User: My target is a DUF3349 domain-containing protein from Pseudomonadota, and my binder is an antibody Fv.

Target: MSDSSAGHRLAAIALLQVFPSRQHVPWLTDRLDPELEKPFIGYQAAMALLQAVRSLPSADCELLKSEIARAHELASRNPHDPPRIAALEYALQELKVKCG

Starting Fv: VH: EVQLQQSGPELVQPGASVKISCKTSGYFASISVVHWVKQSHGKSLEWIGGIIPSNGLTSYKQSFKDKATLTVDKSSSTAYMELNSLTSEDSAVYYCATNALAYWGQGTLVTVSA VL: DILLTQSPAILSVSPGERVSFSCRASQSVRSYLHWFQQRINGSPRLLIEYASNLQSGIPSRFSGSGSGTDFTLTINSVESEDIADYYCQQDRSSPYTFGSGTKLEIK

Structure prediction before any mutation:
């Protein structure tokens, strides 16, 4: 999954947007690294992280906090991708409401 | 480049609390995470946790969840770490760092005396 | 928690020699392994980020390599200012962890 083609990674992200999985949150976070993913795929991964915040149970809050902070730090390596960063900021807002 | 200025050294008694400040020189909103790191004398570095300045969200290493409390004051561009119920094992230099640990404060020595 | 094992604990070399520092992770950190220098009485200083990316302002004699679990920091011609402790650090998985360090001494 992680070393597959861009099309395979995008398909996996699309599935995780619909069926969030605690197990794949770290893999999604890695997609936020601008050295690994171009803006479109990175943005889609940020949207999958947002869906994970919305859908995963409160038991996953510590994982979500640490991984979305890591995603935000990775995405900030390229400040010239506002949609990716904005999606993560929105995910952080929802995470704070859900997990405090 | 971001510069981080930490509060000065602390000498405290067991059971007390201490609050360390970390003032940033740059625009605070551009900082993704402020990290805190402990270094005991003669030992390696130990990550304590991090805080996101924009919304106050924190993440801690499990062993520090009941020891450390991270906060931020956006108006003064300052991050804080409070250490409670101090023991001699808490004697260390404490650092703040930003940008995935690219920029570090000068360190704050905390000494817990008998 | 991901354990980072650094070896050797002490390296003692002459000026101009090539030295390598080893860091091994207990599980894969992919490329999320970073190297720091800490001189006596100083704060840690980032040298190499993401296994091989030289930080701005760091001399080109420093380089990093590796991925997964086995990582190397290299100084291709040691200078006296390089006397310091060297640490690896991973931020792939919380809690973030540091290696125990390698002390570089110059004869």

What is the site like?

Model: It is mostly helical, with a small hydrophobic patch among many charged side chains and an acidic loop alongside. All structures and effects on binding here are a prediction model's estimates, not measurements.

Binder residues carry H: or L: for the heavy or light chain, and target residues have no prefix. Numbering runs sequentially along each chain.

User: Is binding gained or reduced with H:S54->R + L:D91->S + L:R92->S?

Model: Greatly reduced, by prediction. In CDR-L3, L:R92 starts with a salt bridge to D30 and a backbone hydrogen bond to R70, while L:D91 only grazes R70. H:S54 in CDR-H2 grazes E89. The variant cannot be placed reliably, so the missing salt bridge is only a plausible cause. The starting design remains the baseline.

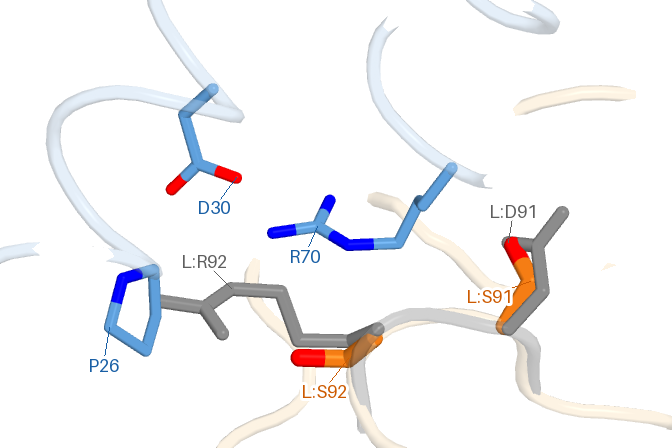
L:R92->S + L:D91->S overlaid on the earlier pose near D30 and R70, with old side chains gray, new ones orange and target residues blue. Here and below, any dashes link polar atoms that lie close in one sampled model; the discussion ignores those that don't recur across predictions.

User: Does H:L57->V + H:T58->A + L:D91->T gain or lose affinity against the baseline?

Model: It gains predicted affinity and becomes the baseline. In CDR-H2, the shorter H:V57 rests against L92 instead of L95, keeping K65 and K96. The other two positions remain peripheral. Elsewhere, H:S54 gains a hydrogen bond to E89, H:S59 meets K65 and L:Y96 meets R70. Valine may let the loop settle better, but no mutation is tested alone.

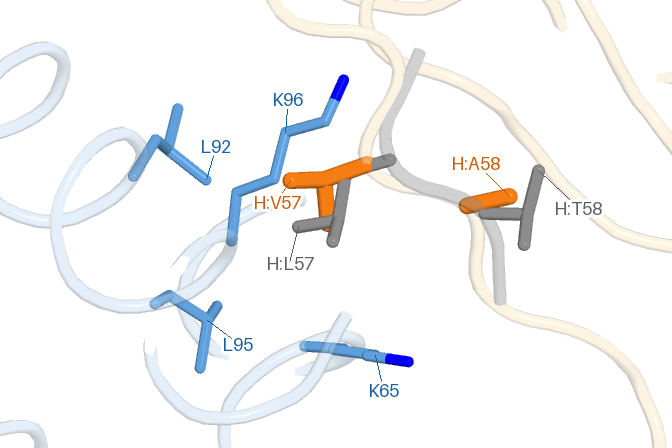
H:L57->V + H:T58->A beside K65, L92, L95 and K96.

User: Does binding get worse or better with H:I52->V + L:N53->K?

Model: Better, the model suggests, and both carry forward. H:V52 in CDR-H2 covers A69 and L92 as isoleucine does, with less bulk. In CDR-L2, lysine replaces an asparagine that brushes R77, bringing two positive charges close. These contacts do not explain the gain.

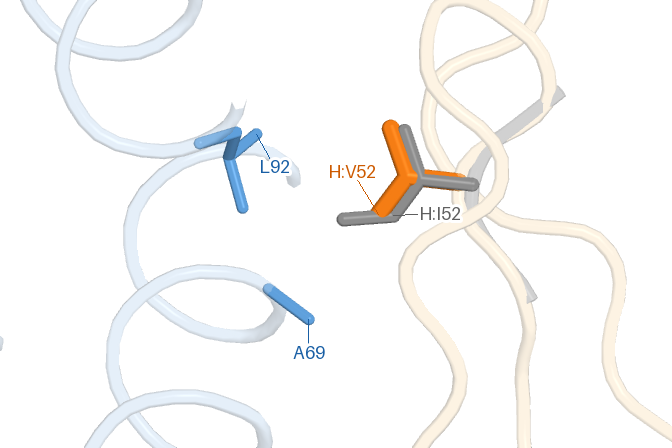
H:I52->V beside A69 and L92.

User: Is binding gained or reduced with H:V52->T + L:Y50->P + L:Y96->K?

Model: Reduced in the prediction, so the baseline stays. H:T52 still meets A69 and L92, but brings a hydroxyl to a nonpolar patch. L:Y50 in CDR-L2 lies against R77 and L:Y96 in CDR-L3 against R70, whereas neither replacement holds a steady contact. L:R92 gains packing with D30, but H:S54 loses its bond to E89. Aromatic rings pack well against arginine, so their removal may contribute.

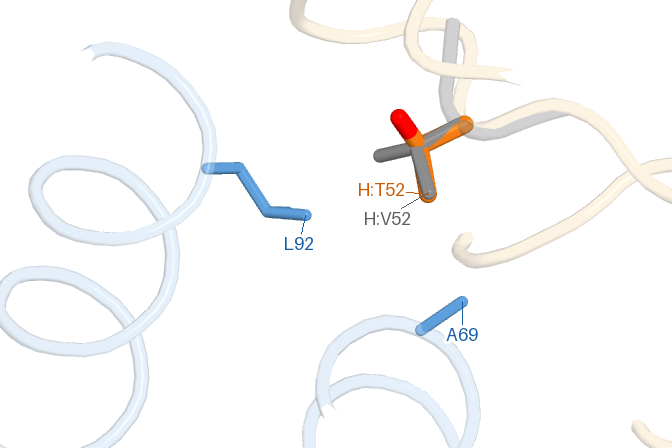
H:V52->T beside A69 and L92.

User: Explain whether H:N55->A gains or loses affinity.

Model: It gains modelled affinity and joins the baseline. This CDR-H2 asparagine hydrogen-bonds to E89 and touches L92, and alanine keeps only the L92 contact. An exposed hydrogen bond competes with water and can be worth little, so a small nonpolar group plausibly suits the neighbouring leucine better.

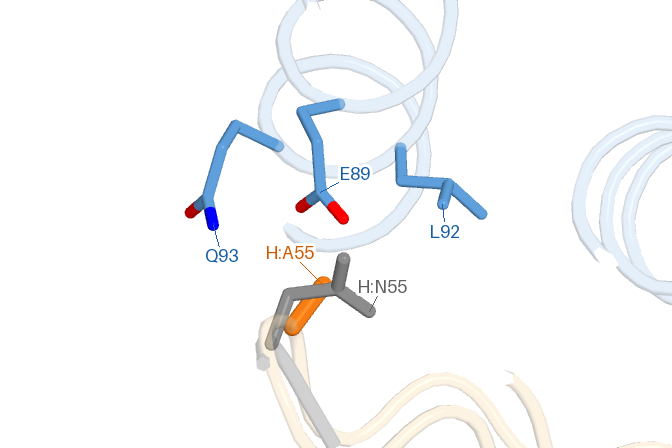
H:N55->A beside E89, L92 and Q93.

User: Is binding worse or better with H:V57->W + L:Y32->K?

Model: Far worse, as computed, and neither is kept. H:V57 fits among K65, L92 and K96, while L:Y32 in CDR-L1 hydrogen-bonds to D33 and lies against D33 and L74. The variant has no dependable pose. Tryptophan may be too large, and lysine may be a poor substitute for the ring, but this step cannot separate them.

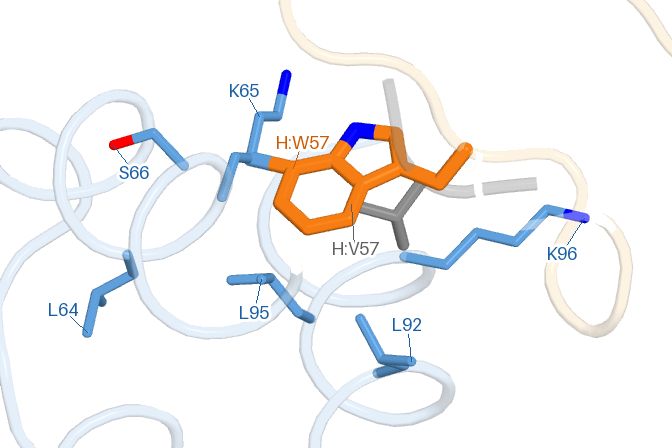
H:V57->W among K65, L92, L95 and K96.

User: Is binding gained or reduced with L:R30->N?

Model: Neither; predicted binding is about unchanged, and the baseline stays. This CDR-L1 arginine forms a salt bridge with D30 but also sits near the positive R31. Asparagine only skims D30, so the lost attraction and relieved repulsion may cancel.

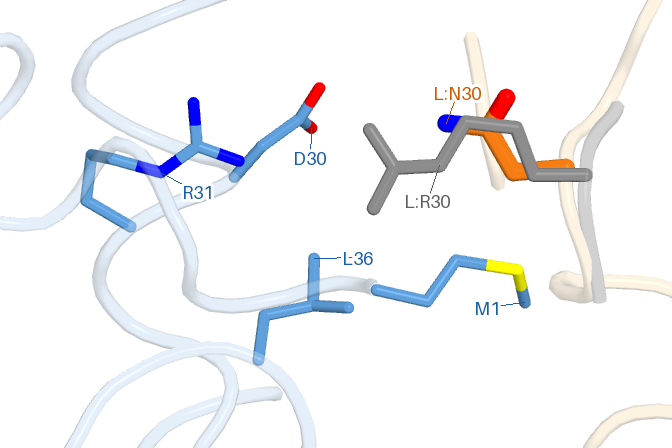
L:R30->N near D30 and R31.

User: Does H:S32->P gain or lose affinity?

Model: Neither; modelled affinity is roughly conserved, so serine stays. In CDR-H1, it hydrogen-bonds to the target's H72 and the backbone of E73. With proline, the binder's backbone bonds to H72, and the residue packs against H72, E73 and S76. Broader packing may offset the lost bond.

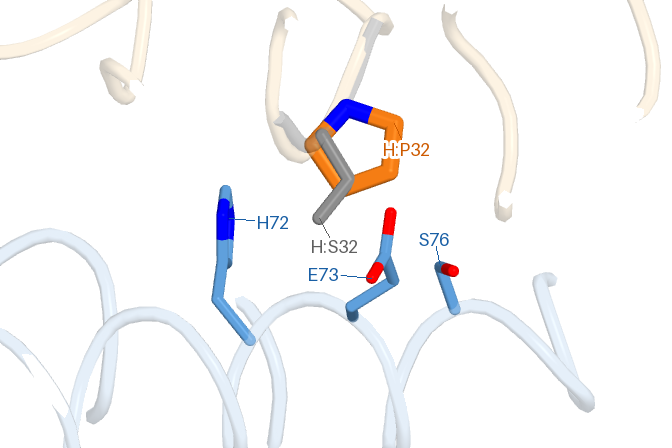
H:S32->P beside target residues H72, E73 and S76.

User: Does binding get worse or better with L:R30->I?

Model: Neither, by prediction, and it is not adopted. Isoleucine hardly reaches D30, giving up both the salt bridge and the repulsion from R31. The framework residue H:K65 also stops packing against E62. As with asparagine, the arginine seems to offer little net benefit.

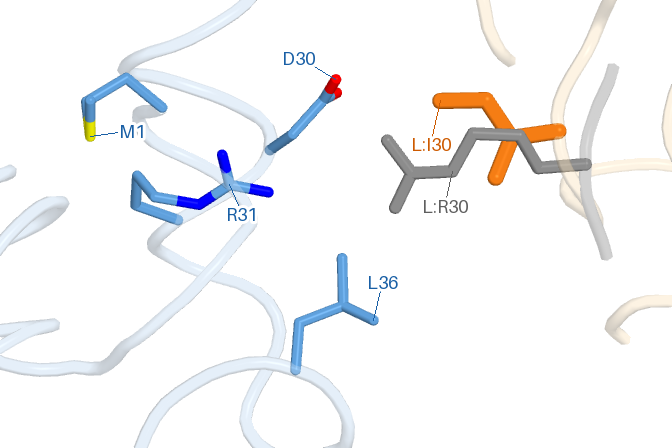
L:R30->I near D30 and R31.

User: Is binding gained or reduced with H:A55->N + H:V57->L + L:K53->N?

Model: Reduced, the model predicts, so these reversions are dropped. H:N55 hydrogen-bonds with L92 and K96 but gives up packing against L92, and H:L57 shifts from L92 to L95. L:N53 loses the salt bridge to E35 that lysine makes in the current baseline.

Elsewhere, H:G56 loses its backbone bond to K96, and H:S32 and H:A100 lose contacts with E73, although H:S32 gains others with H72 and S76. Poorer coverage of L92 and the missing charge pair could both matter.

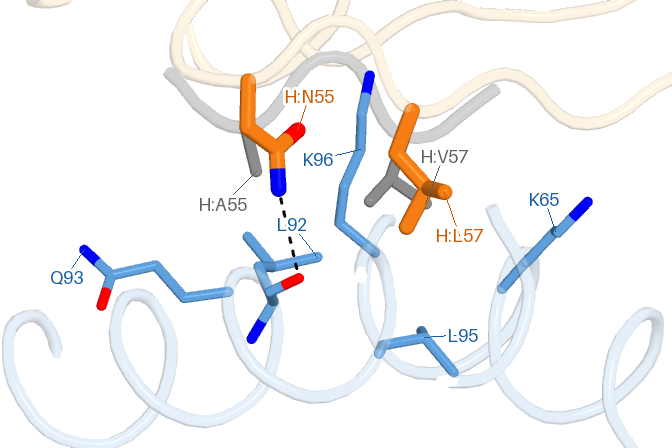
H:V57->L + H:A55->N near K65, L92, L95 and K96.

User: Explain whether H:G56->R + L:R92->K gains or loses affinity.

Model: Neither; computed affinity is about the same, and the baseline holds. H:R56 in CDR-H2 preserves the bond to K96, which needs only its backbone. L:K92 keeps the D30 salt bridge but loses the backbone bond to R70, and H:K65 loses its hold on E62. Lysine appears able to supply the charge that D30 attracts.

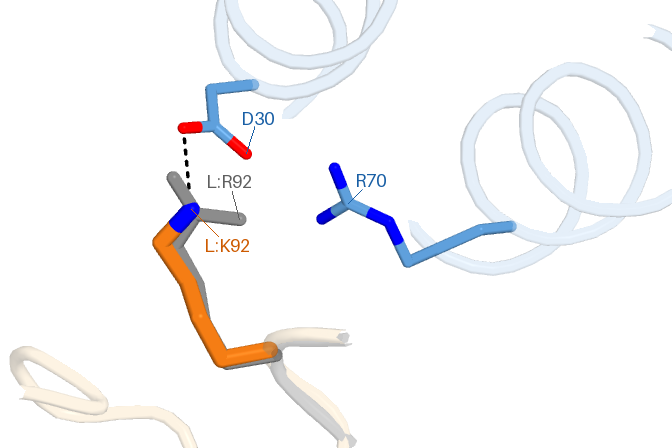
L:R92->K beside D30 and R70.

User: Is binding worse or better with H:S32->P + L:R30->N?

Model: Neither is expected, and the pair is not kept. Each behaves as it does alone: proline exchanges a hydrogen bond for packing across H72, E73 and S76, and asparagine gives up the charge interactions with D30 and R31. Together they show no added benefit.

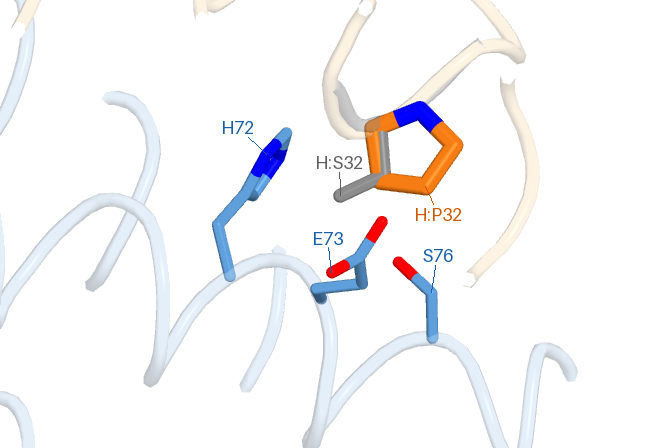
H:S32->P with target residues H72, E73 and S76.

User: Is binding gained or reduced with H:S54->N + H:V57->L + L:Y50->N?

Model: Reduced, as modelled, leaving the baseline in place. H:N54 still bonds to E89 but loses the backbone bond to Q93. Leucine again trades L92 for L95, and L:N50 scarcely reaches R77, where tyrosine packs. The backbone bond to K96 moves from H:G56 to H:A55, hinting at a shifted loop. Any of the three mutations could contribute.

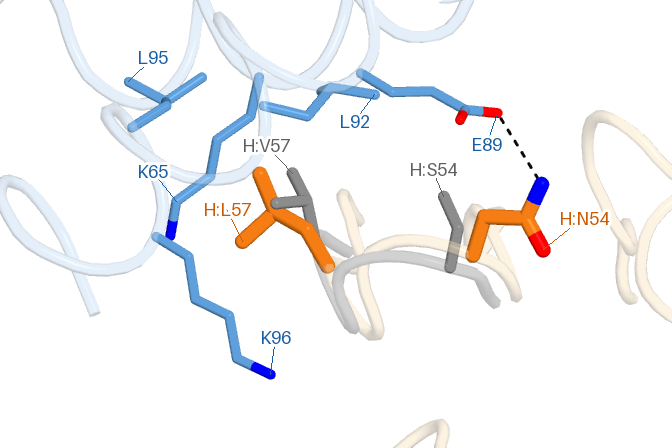
H:V57->L + H:S54->N near K65, E89, L92, L95 and K96.

User: Does H:S32->T + H:A55->I gain or lose affinity?

Model: It loses predicted affinity and is set aside. H:T32 bonds to E73 but no longer to H72. H:I55 reaches beyond L92 to Q93 and K96, yet H:S54 loses its bond to E89, and H:V33 and H:H35 lose packing against A69 and E73 respectively. The added bulk may gain local contact while displacing its neighbours.

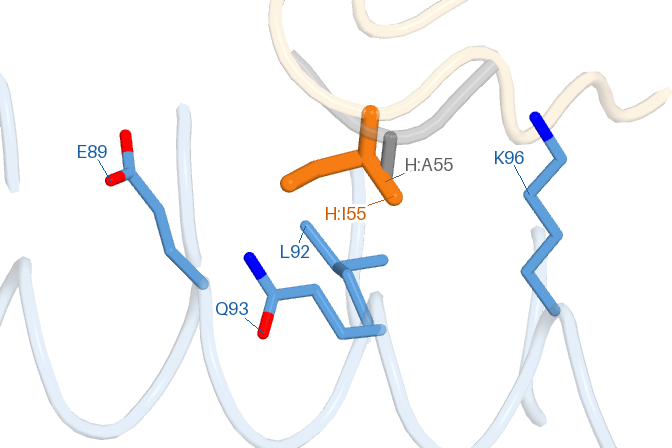
H:A55->I among E89, L92, Q93 and K96.

User: Does binding get worse or better with L:R92->W?

Model: Much worse in the prediction, so arginine stays. Tryptophan lies against D30 but makes neither the salt bridge nor the backbone bond to R70. The lysine variant also lacks that bond and is tolerated, which points to the lost charge, perhaps compounded by the ring's bulk.

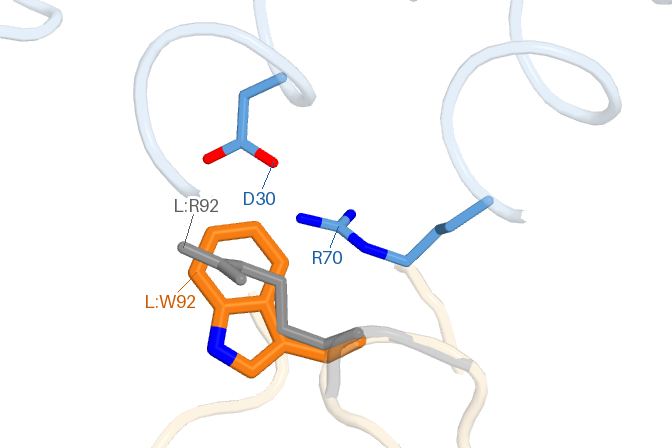
L:R92->W beside D30 and R70.

User: Is binding gained or reduced with H:G56->R + H:N99->F + L:R92->Y?

Model: Sharply reduced, by prediction, and none carries forward. In the baseline, H:G56 bonds to K96, H:N99 in CDR-H3 brushes E73, and L:R92 pairs with D30. No trustworthy pose emerges for the variant. Since H:R56 is tolerated in an earlier step, the likelier causes are the lost charge at L:92 or a bulky phenylalanine near E73.

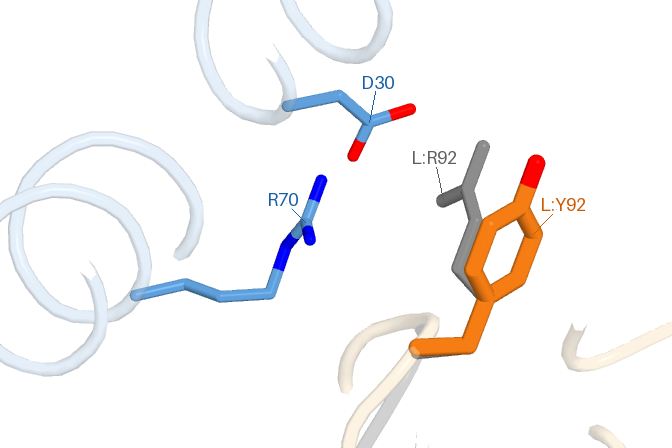
L:R92->Y overlaid on the earlier pose near D30 and R70.

User: Explain whether H:S32->T + L:Y32->R + L:K53->N gains or loses affinity.

Model: It loses a great deal of modelled affinity, and the baseline stands. H:T32 touches H72 and bonds to E73 but lacks serine's bond to H72, while L:N53 gives up the E35 salt bridge. L:R32 forms salt bridges with D30 and D33, and L:E49 gains one with R77. However, L:R32 also loses tyrosine's L74 contact and approaches the positive R70. The new charge pairs apparently fail to cover the combined costs.

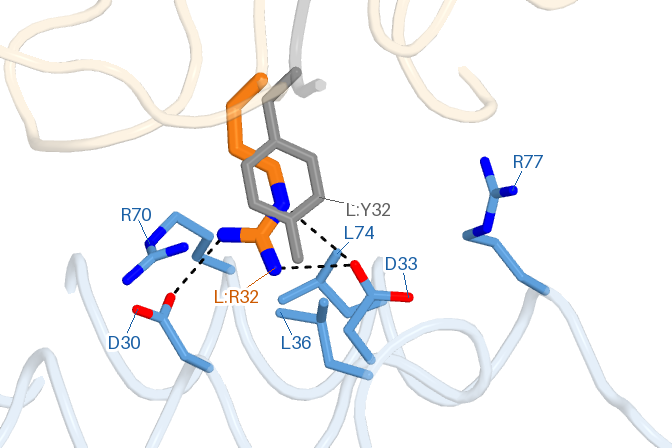
L:Y32->R among D30, D33, R70 and L74.

User: Which design is best overall?

Model: The baseline reached with H:N55->A, which is predicted to bind far better than the start and has a confidently modelled interface. It carries H:I52->V + H:N55->A + H:L57->V + H:T58->A + L:N53->K + L:D91->T.

Final Fv: VH: EVQLQQSGPELVQPGASVKISCKTSGYFASISVVHWVKQSHGKSLEWIGGIVPSAGVASYKQSFKDKATLTVDKSSSTAYMELNSLTSEDSAVYYCATNALAYWGQGTLVTVSA VL: DILLTQSPAILSVSPGERVSFSCRASQSVRSYLHWFQQRINGSPRLLIEYASKLQSGIPSRFSGSGSGTDFTLTINSVESEDIADYYCQQTRSSPYTFGSGTKLEIK

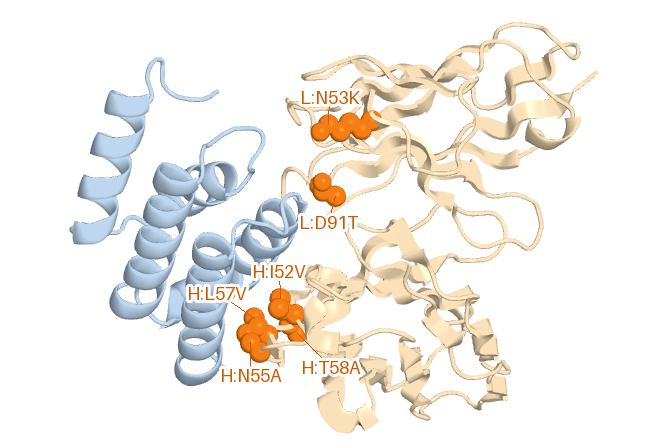
The final complex, with the target pale blue, the binder pale orange and side chains that differ from the start as orange spheres.

User: What does this target want from a binder?

Model: The predictions favor compact nonpolar side chains around L92, namely H:V52, H:A55 and H:V57, though only the alanine's benefit is isolated. Polar contacts border that patch: H:S54 bonds to E89, the H:G56 backbone to K96, and H:S32, H:H35 and the H:A100 backbone to E73.

On the light chain, they favor arginine or lysine at L:92, facing D30. Evidence from combined mutations also supports tyrosines at L:32, L:50 and L:96, against L74, R77 and R70 respectively, and lysine at L:53 near E35. L:30 tolerates asparagine or isoleucine, and H:32 tolerates proline.

They argue most clearly against removing the positive charge at L:92. More tentatively, they disfavor larger side chains at H:55 and H:57, threonine at H:32, and replacing the light chain's contact tyrosines, even where that adds salt bridges.